# Design review: nanobody variants against a MarR family transcriptional regulator

Target, a MarR family transcriptional regulator: MTKENSPCNFEECGFNYTLALINGKYKMSILYCLFRYEIVRYNELKRFLSSISFKTLTNTLRELENDGLIIRKEYAQIPPKVEYSLSKRGQSLIPILQAMSKWSKKDKKGKKCLN

Starting nanobody, numbered sequentially along the chain: DVQLVESGGGLVQPGGSLRLSCAASGFTFSDYDMGWFRQAPGKEREFIGAISSSGDITYYAISERGRFTISRDNSKNTLYLQMNSLRPEDTAVYYCAAIGEETGALFRAENYDYWGQGTLVTVSS

Computed backbone of the complex, before any changes:
Amino acid sequence: MTKENSPCNFEECGFNYTLALINGKYKMSILYCLFRYEIVRYNELKRFLSSISFKTLTNTLRELENDGLIIRKEYAQIPPKVEYSLSKRGQSLIPILQAMSKWSKKDKKGKKCLN
Amino acid sequence: DVQLVESGGGLVQPGGSLRLSCAASGFTFSDYDMGWFRQAPGKEREFIGAISSSGDITYYAISERGRFTISRDNSKNTLYLQMNSLRPEDTAVYYCAAIGEETGALFRAENYDYWGQGTLVTVSS
């Protein structure tokens, strides 16, 4: 049969590639915090995302780092300081974060008056 | 027309306290994150801190001192800066500013859309 019967598996499309990197309850929120605050410590992230557990925050940060979206920098000082920031790859997602913010503004206003 | 107007500046003795206000008009105040900056004579403008549009999240550049607190009242379109334990080094013109949530990093002055004219705070004995 022709290639057209299975030319693009939804799971293999570029949309799913991107979704796999950012999917999850907190990944986009963490990326947004790092976009707005640039460099953030672990406890500051916990405070910004107050509903997240420490275990979930730690695991999510590990996933983002393993995917090359954030940079973890540890400073050899007393007391030790650990900071997170967007990598170049993470920064490339900023237009998506901005689009989410823009869409929400239009959607909220659209609910006001259509009659 | 968009306006941000700071007030509450003046002369205060070291160790004293001062509360600055920033009255906003001409835009939807609750849609903007807000920041405080200051500029001492001959120095570059310095980021003090910022507060999210809802008021739930604050971020401070000078957090180790614990002397400054940012708050906002969206029902009054007003931003506040509470300054305690003031020192001569705090002498500066203080500015409030508004930034859209999609614009960029909060500590970068060039990302802010609207600025007040500033209010002078002088700390001296």

All structures and outcomes here are computed predictions, with no experimental measurement behind them.

## 1. Gly100 to Ala and Ala105 to Phe

Both edits lie in the binder's CDR3 loop, where Gly100 hydrogen-bonds through its backbone to target Arg36, and Ala105 grazes target Phe35, Arg36 and Glu38. The variant comes out behind the starting sequence in the prediction. It has no reliable pose, so contacts cannot explain the result, and neither edit can be blamed alone.

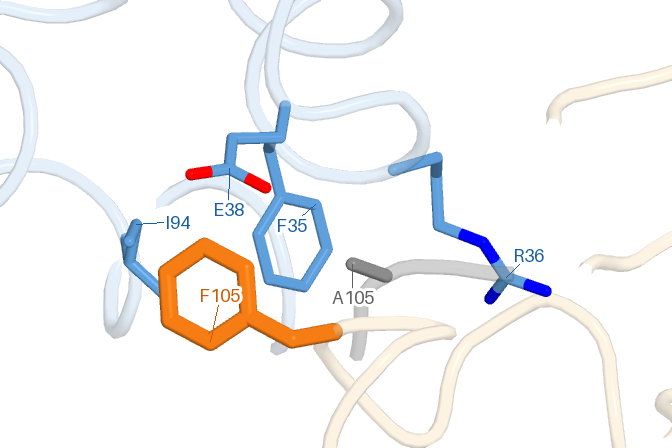
Binder Ala105 to Phe near target Phe35, Arg36 and Glu38, with the old side chain gray, the new one orange and target residues blue. The close-ups each come from a single predicted structure, whose polar contacts are dashed; the text counts only contacts that most of the models share.

## 2. Gly100 to Ser and Ala105 to Tyr

The same two small binder residues beside target Arg36 now take hydroxyl-bearing side chains. This pair also falls behind the parent sequence, again without a dependable pose. The loop may have little room at one or both positions.

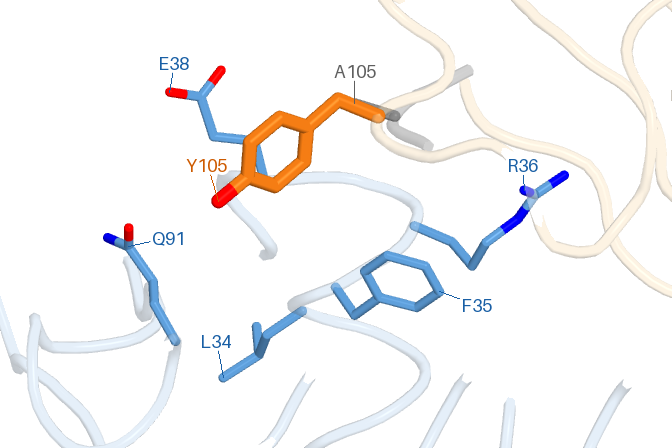
Binder Ala105 to Tyr, with target Leu34, Phe35, Arg36 and Glu38.

## 3. Glu101 to Phe

Binder Glu101, in CDR3, hydrogen-bonds through its backbone to target Tyr32 and Arg36. With phenylalanine there, the prediction puts the variant behind. The edit trades a charge for an aromatic ring, but the pose is too uncertain to show why that hurts.

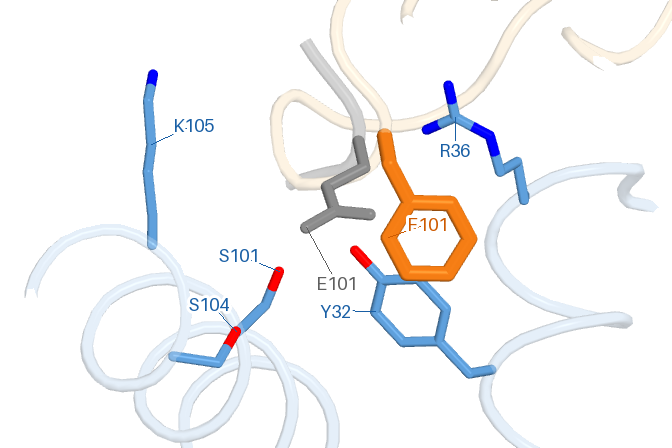
Binder Glu101 to Phe, with target Tyr32, Arg36, Ser101 and Lys105.

## 4. Ile99 to Leu

Ile99 of CDR3 makes only glancing contact with target Arg36. The leucine variant comes out behind, leaving the starting sequence as the parent. No trustworthy pose emerges; since the two residues are isomers, the position of the branch may matter to the loop's shape.

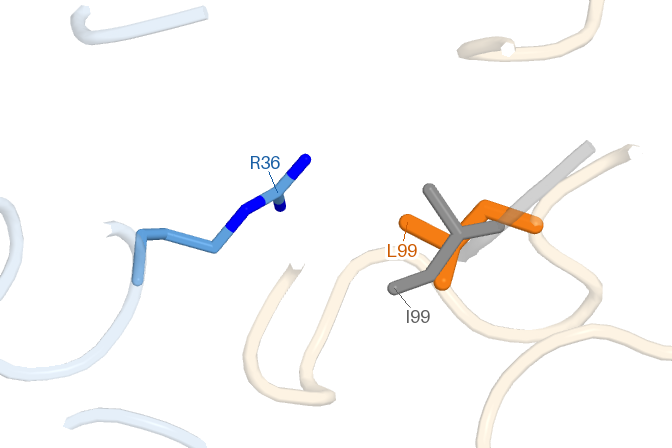
Binder Ile99 to Leu beside target Arg36.

## 5. Glu102 to Phe

In CDR3, Glu102 lies against target Gln98 and Lys102, makes a backbone hydrogen bond to Gln98 and forms a salt bridge with target Lys105. Phenylalanine comes out far ahead in the prediction, and this variant becomes the parent sequence.

The ring nestles among target Tyr32, Ile94, Leu97, Gln98 and Ser101. Meanwhile binder Glu101 takes over the salt bridge with target Lys105, and binder Ala105 settles against target Glu38. The likely benefit is that a largely hydrophobic patch on the target's helices is covered while the lysine keeps an acidic partner.

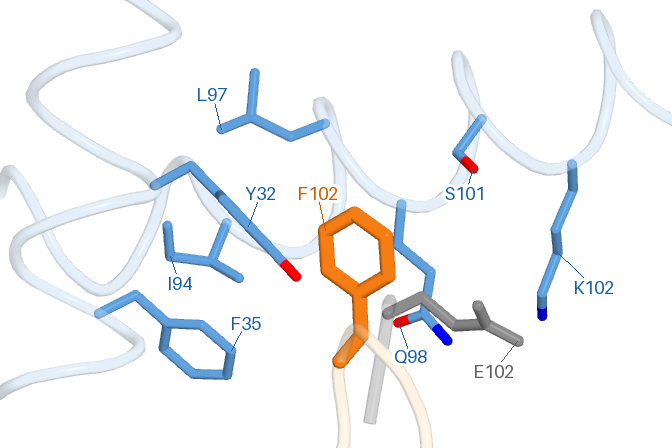
Binder Glu102 to Phe among target Tyr32, Ile94, Leu97, Gln98 and Ser101.

## 6. Phe102 to Tyr

This edit adds a hydroxyl to the binder ring that contacts target Tyr32, Ile94, Leu97, Gln98 and Ser101. The variant lands far behind the parent sequence. Tyrosine touches the same residues, so the contacts alone do not explain the gap. Burying a hydroxyl without a good hydrogen-bond partner is a plausible cost.

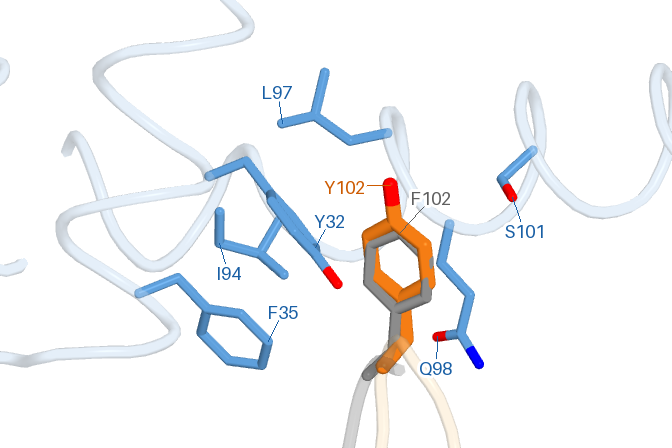
Binder Phe102 to Tyr, with target Tyr32, Phe35, Ile94 and Leu97.

## 7. Glu101 to Leu and Ala105 to Tyr

Binder Glu101 pairs with target Lys105 and makes backbone hydrogen bonds to target Tyr32 and Arg36, while binder Ala105 rests against target Glu38. Together the edits leave the variant far behind in the prediction. It cannot be placed reliably on the target; lost charge, added bulk or both could be responsible.

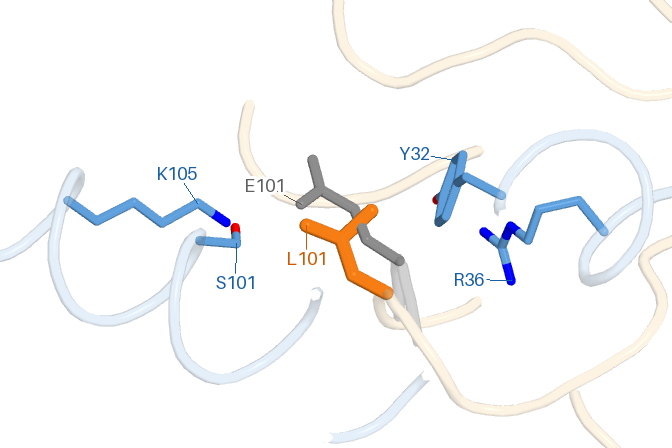
Binder Glu101 to Leu, laid onto the earlier design's pose, with target Tyr32, Arg36, Ser101 and Lys105.

## 8. Phe107 to Arg

Phe107 of CDR3 leans against Glu38, in a loop of the target. The arginine variant comes out ahead and is carried forward as the parent sequence.

Arg107 keeps that contact and adds a salt bridge to Glu38, probably a better match for a carboxylate than a neutral ring offers. Elsewhere, binder Ile99 closes against target Arg36, and binder Thr58 regains a backbone hydrogen bond to target Arg47 seen in the starting complex.

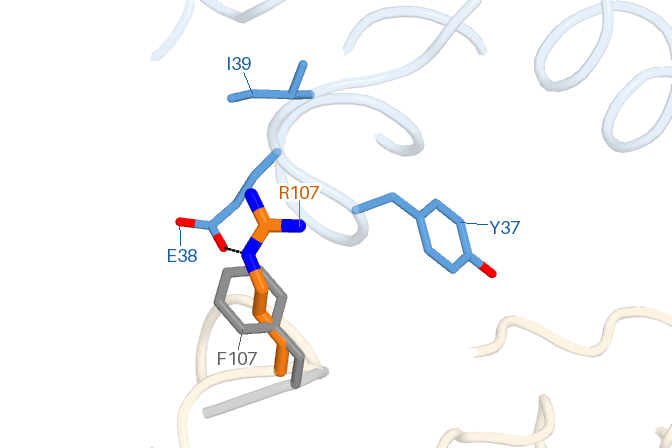
Binder Phe107 to Arg, with target Tyr37, Glu38 and Ile39.

## 9. Asp33 to Glu

Asp33, in CDR1, forms a salt bridge with target Arg36. Lengthening it by one methylene puts the variant far behind in the prediction. The salt bridge survives, but binder Ile99 loses its contact with Arg36. This suggests that the fit around the arginine depends on side-chain size as well as charge.

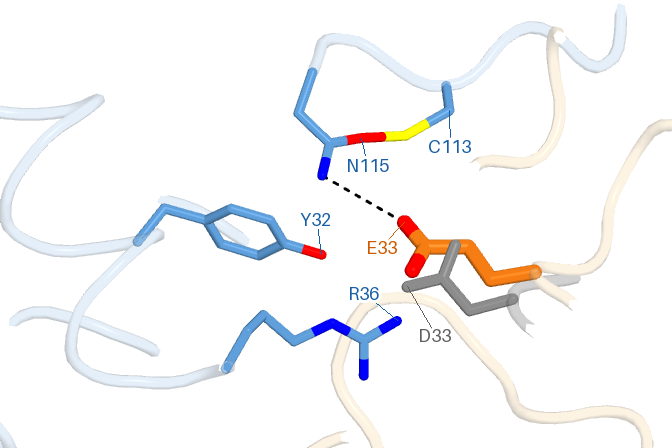
Binder Asp33 to Glu, with target Tyr32 and Arg36.

## 10. Thr103 to Ser and Leu106 to Ile

In CDR3, Thr103 brushes target Phe35 and Arg36. Binder Leu106 sits against target Arg36 and Tyr37 and shares a backbone-to-backbone hydrogen bond with Arg36. The prediction places this variant ahead, and both edits enter the parent sequence.

Ile106 keeps the leucine's contacts, and Ser103 only skims Arg36. Such similar contacts give no clear reason for the gain. A subtle adjustment of the loop is possible, but neither edit can be credited separately.

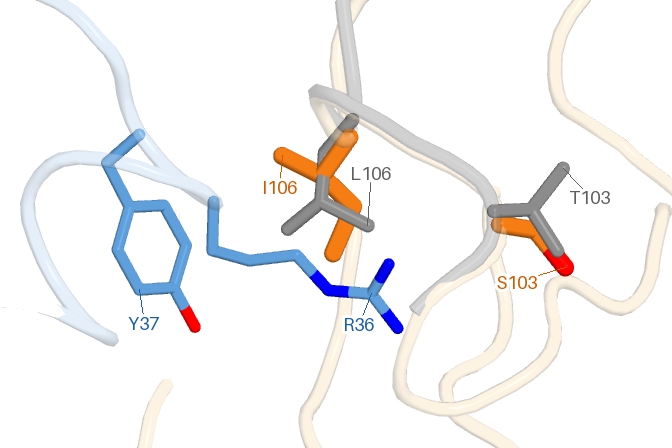
Binder Leu106 to Ile and Thr103 to Ser, with target Arg36 and Tyr37.

## 11. Gly104 to Glu

The backbone of Gly104, in CDR3, hydrogen-bonds to target Arg36. With glutamate here, the variant comes out far behind the parent sequence.

That bond remains, but the pose shifts. Binder Tyr59 gains hydrogen bonds to the backbone of target Tyr37 and Ile39, while binder Ile99 loses contact with target Arg36 and binder Glu101 with target Tyr32. Adding a side chain may distort the loop.

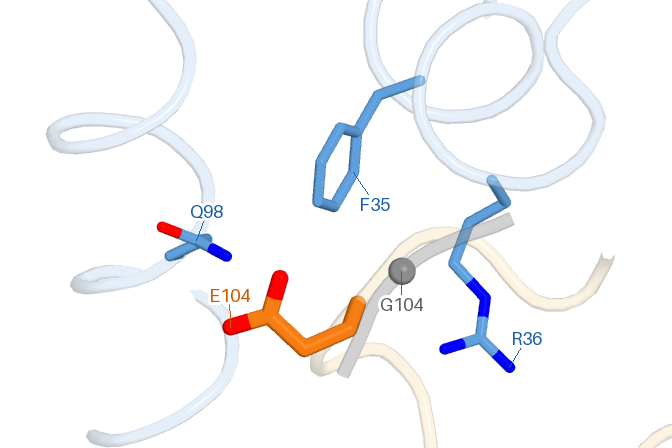
Binder Gly104 to Glu, with target Phe35, Arg36 and Gln98.

## 12. Gly104 to Arg

The same binder glycine, bonded through its backbone to target Arg36, now takes a positive side chain. This too finishes far behind in the prediction. The backbone bond persists, and the gains at binder Tyr59 and losses at Ile99 and Glu101 recur. Because opposite charges fare alike, glycine's small size or backbone freedom is probably what matters.

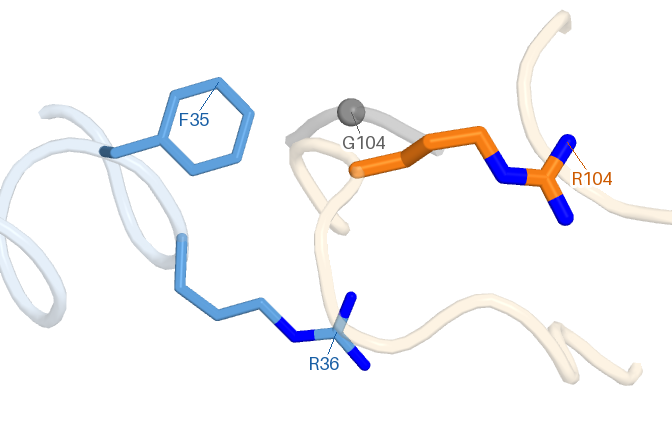
Binder Gly104 to Arg beside target Phe35 and Arg36.

## 13. Asp33 to Tyr and Gly100 to Asp

Both binder residues engage target Arg36, Asp33 through packing and a salt bridge, Gly100 through a backbone hydrogen bond. The variant trails the parent sequence by a wide margin.

Tyr33 still touches Arg36 but cannot pair with its charge. Asp100 keeps the backbone bond and gains a salt bridge with target Lys105, while packing is lost between binder Ile99 and target Arg36, and binder Glu101 and target Tyr32. Removing the arginine's acidic partner is a likely cost, though either edit could contribute.

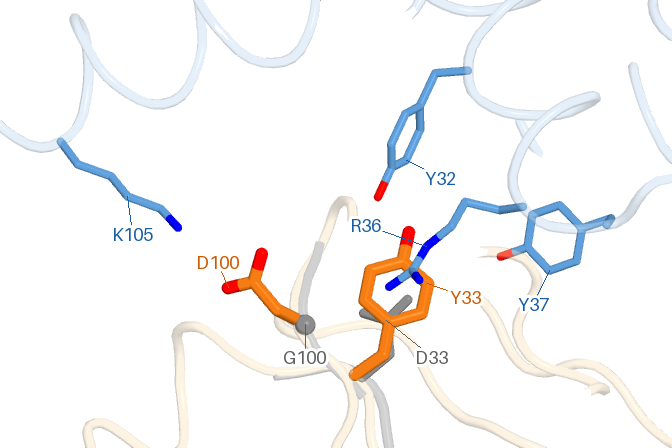
Binder Asp33 to Tyr and Gly100 to Asp, with target Tyr32, Arg36, Tyr37 and Lys105.

## 14. Gly100 to Asp and Glu101 to Ser

Binder Gly100 bonds to target Arg36. In this parent sequence, binder Glu101 has packing and a backbone hydrogen bond with target Tyr32, a hydrogen bond to target Ser101 and a salt bridge with target Lys105. Moving the acid back one position leaves the variant far behind in the prediction.

Asp100 retains the Arg36 bond and picks up Lys105, while the new serine makes only backbone bonds to target Tyr32 and Arg36. A relocated salt bridge apparently cannot make up for losing the glutamate's other contacts, the glycine, or both.

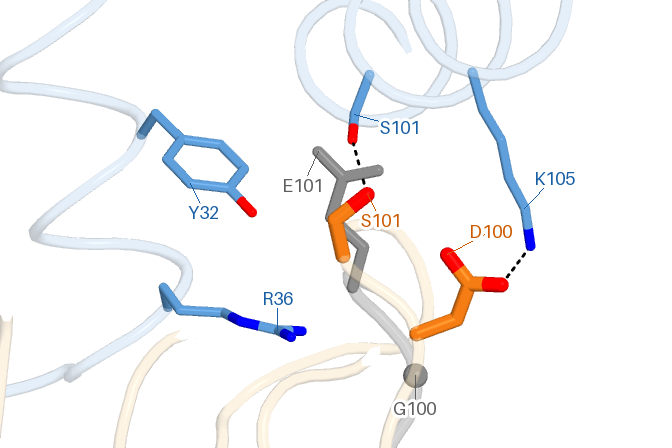
Binder Glu101 to Ser and Gly100 to Asp, with target Tyr32, Arg36, Ser101 and Lys105.

## 15. Glu101 to Leu

Here binder Glu101, which contacts target Tyr32, Ser101 and Lys105, changes alone. Leucine comes out behind. It keeps only the backbone hydrogen bond to Tyr32, which suggests that the carboxylate's polar contacts contribute something a similarly sized hydrocarbon cannot.

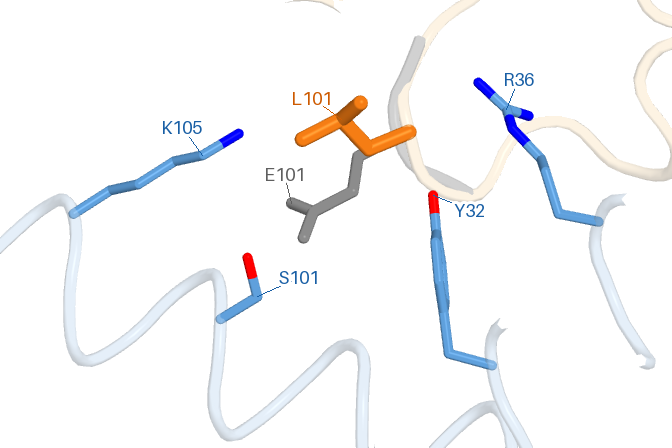
Binder Glu101 to Leu, with target Tyr32, Arg36, Ser101 and Lys105.

## 16. Glu101 to Trp

The same binder glutamate, beside target Tyr32, Ser101 and Lys105, becomes a large aromatic residue. The prediction puts the variant far behind.

The pose shifts, and tryptophan contacts target Tyr32, Cys33, Arg36, Tyr37 and Phe48, with no salt bridge to Lys105. Other contacts form, including binder Asp33 with target Tyr37, but binder Phe102 loses target Tyr32 and Ile94, and binder Thr58 loses target Arg47. The new packing seems to come at the price of partly unseating Phe102.

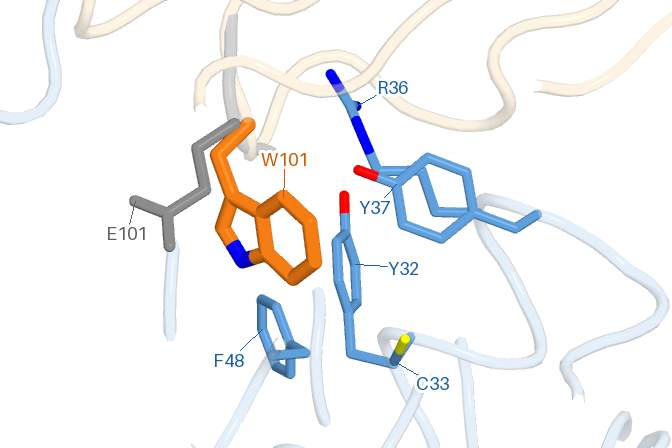
Binder Glu101 to Trp, with the old binder laid onto the new pose, among target Tyr32, Cys33, Arg36, Tyr37 and Phe48.

## 17. Tyr59 to Asp

Tyr59, in CDR2, rests against target Tyr37. The aspartate variant comes out about level in the prediction, and the parent sequence is retained. Asp59 still touches Tyr37, and binder Ile57 now does too, while binder Arg107 loses its salt bridge with target Glu38. These changes may offset each other, and the ring at position 59 appears dispensable.

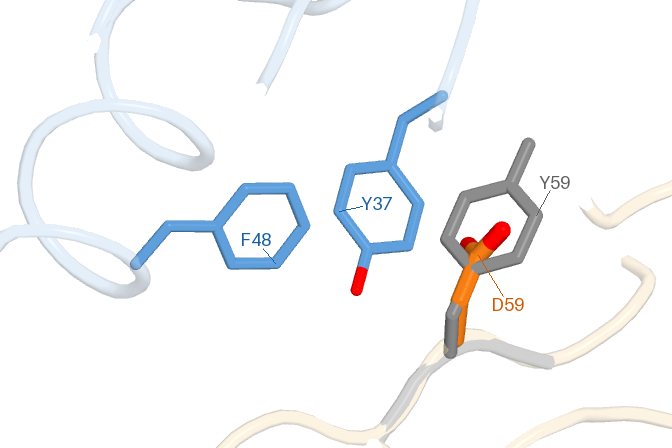
Binder Tyr59 to Asp, with target Tyr37 and Phe48.

## The best design and what the target favors

Variant 10 ranks best, far ahead of the starting sequence in the prediction. It carries Glu102 to Phe, Thr103 to Ser, Leu106 to Ile and Phe107 to Arg, and its interface is confidently modelled.

Final sequence: DVQLVESGGGLVQPGGSLRLSCAASGFTFSDYDMGWFRQAPGKEREFIGAISSSGDITYYAISERGRFTISRDNSKNTLYLQMNSLRPEDTAVYYCAAIGEFSGAIRRAENYDYWGQGTLVTVSS

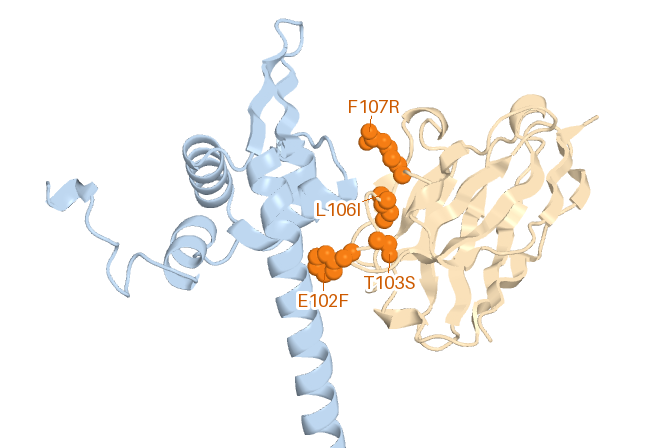
The whole final complex, with the target pale blue, the binder pale orange and side chains that differ from the start as orange spheres.

The predictions favor an interface carried mainly by CDR3. Binder position 102 prefers phenylalanine, without a hydroxyl, against the patch around target Tyr32, Phe35, Ile94 and Leu97. Complementary charges surround it: binder Asp33 for target Arg36, binder Glu101 for target Lys105, and binder Arg107 and Arg108 for target Glu38.

Target Arg36 is also held by the backbones of binder Gly100, Gly104 and Ile106 and by the side chains of Ile99 and Ile106. Ser103 and Ile106 are favored as a pair. In CDR2, Ile57, Thr58 and Tyr59 add contacts with target Phe48, Arg47 and Tyr37, and position 59 tolerates aspartate.

In the binder, the predictions argue against lengthening Asp33, swapping Ile99 for leucine, making position 101 hydrophobic or giving position 104 a long side chain of either charge. Keeping Gly100 and Ala105 small also looks prudent, although they change only alongside other edits.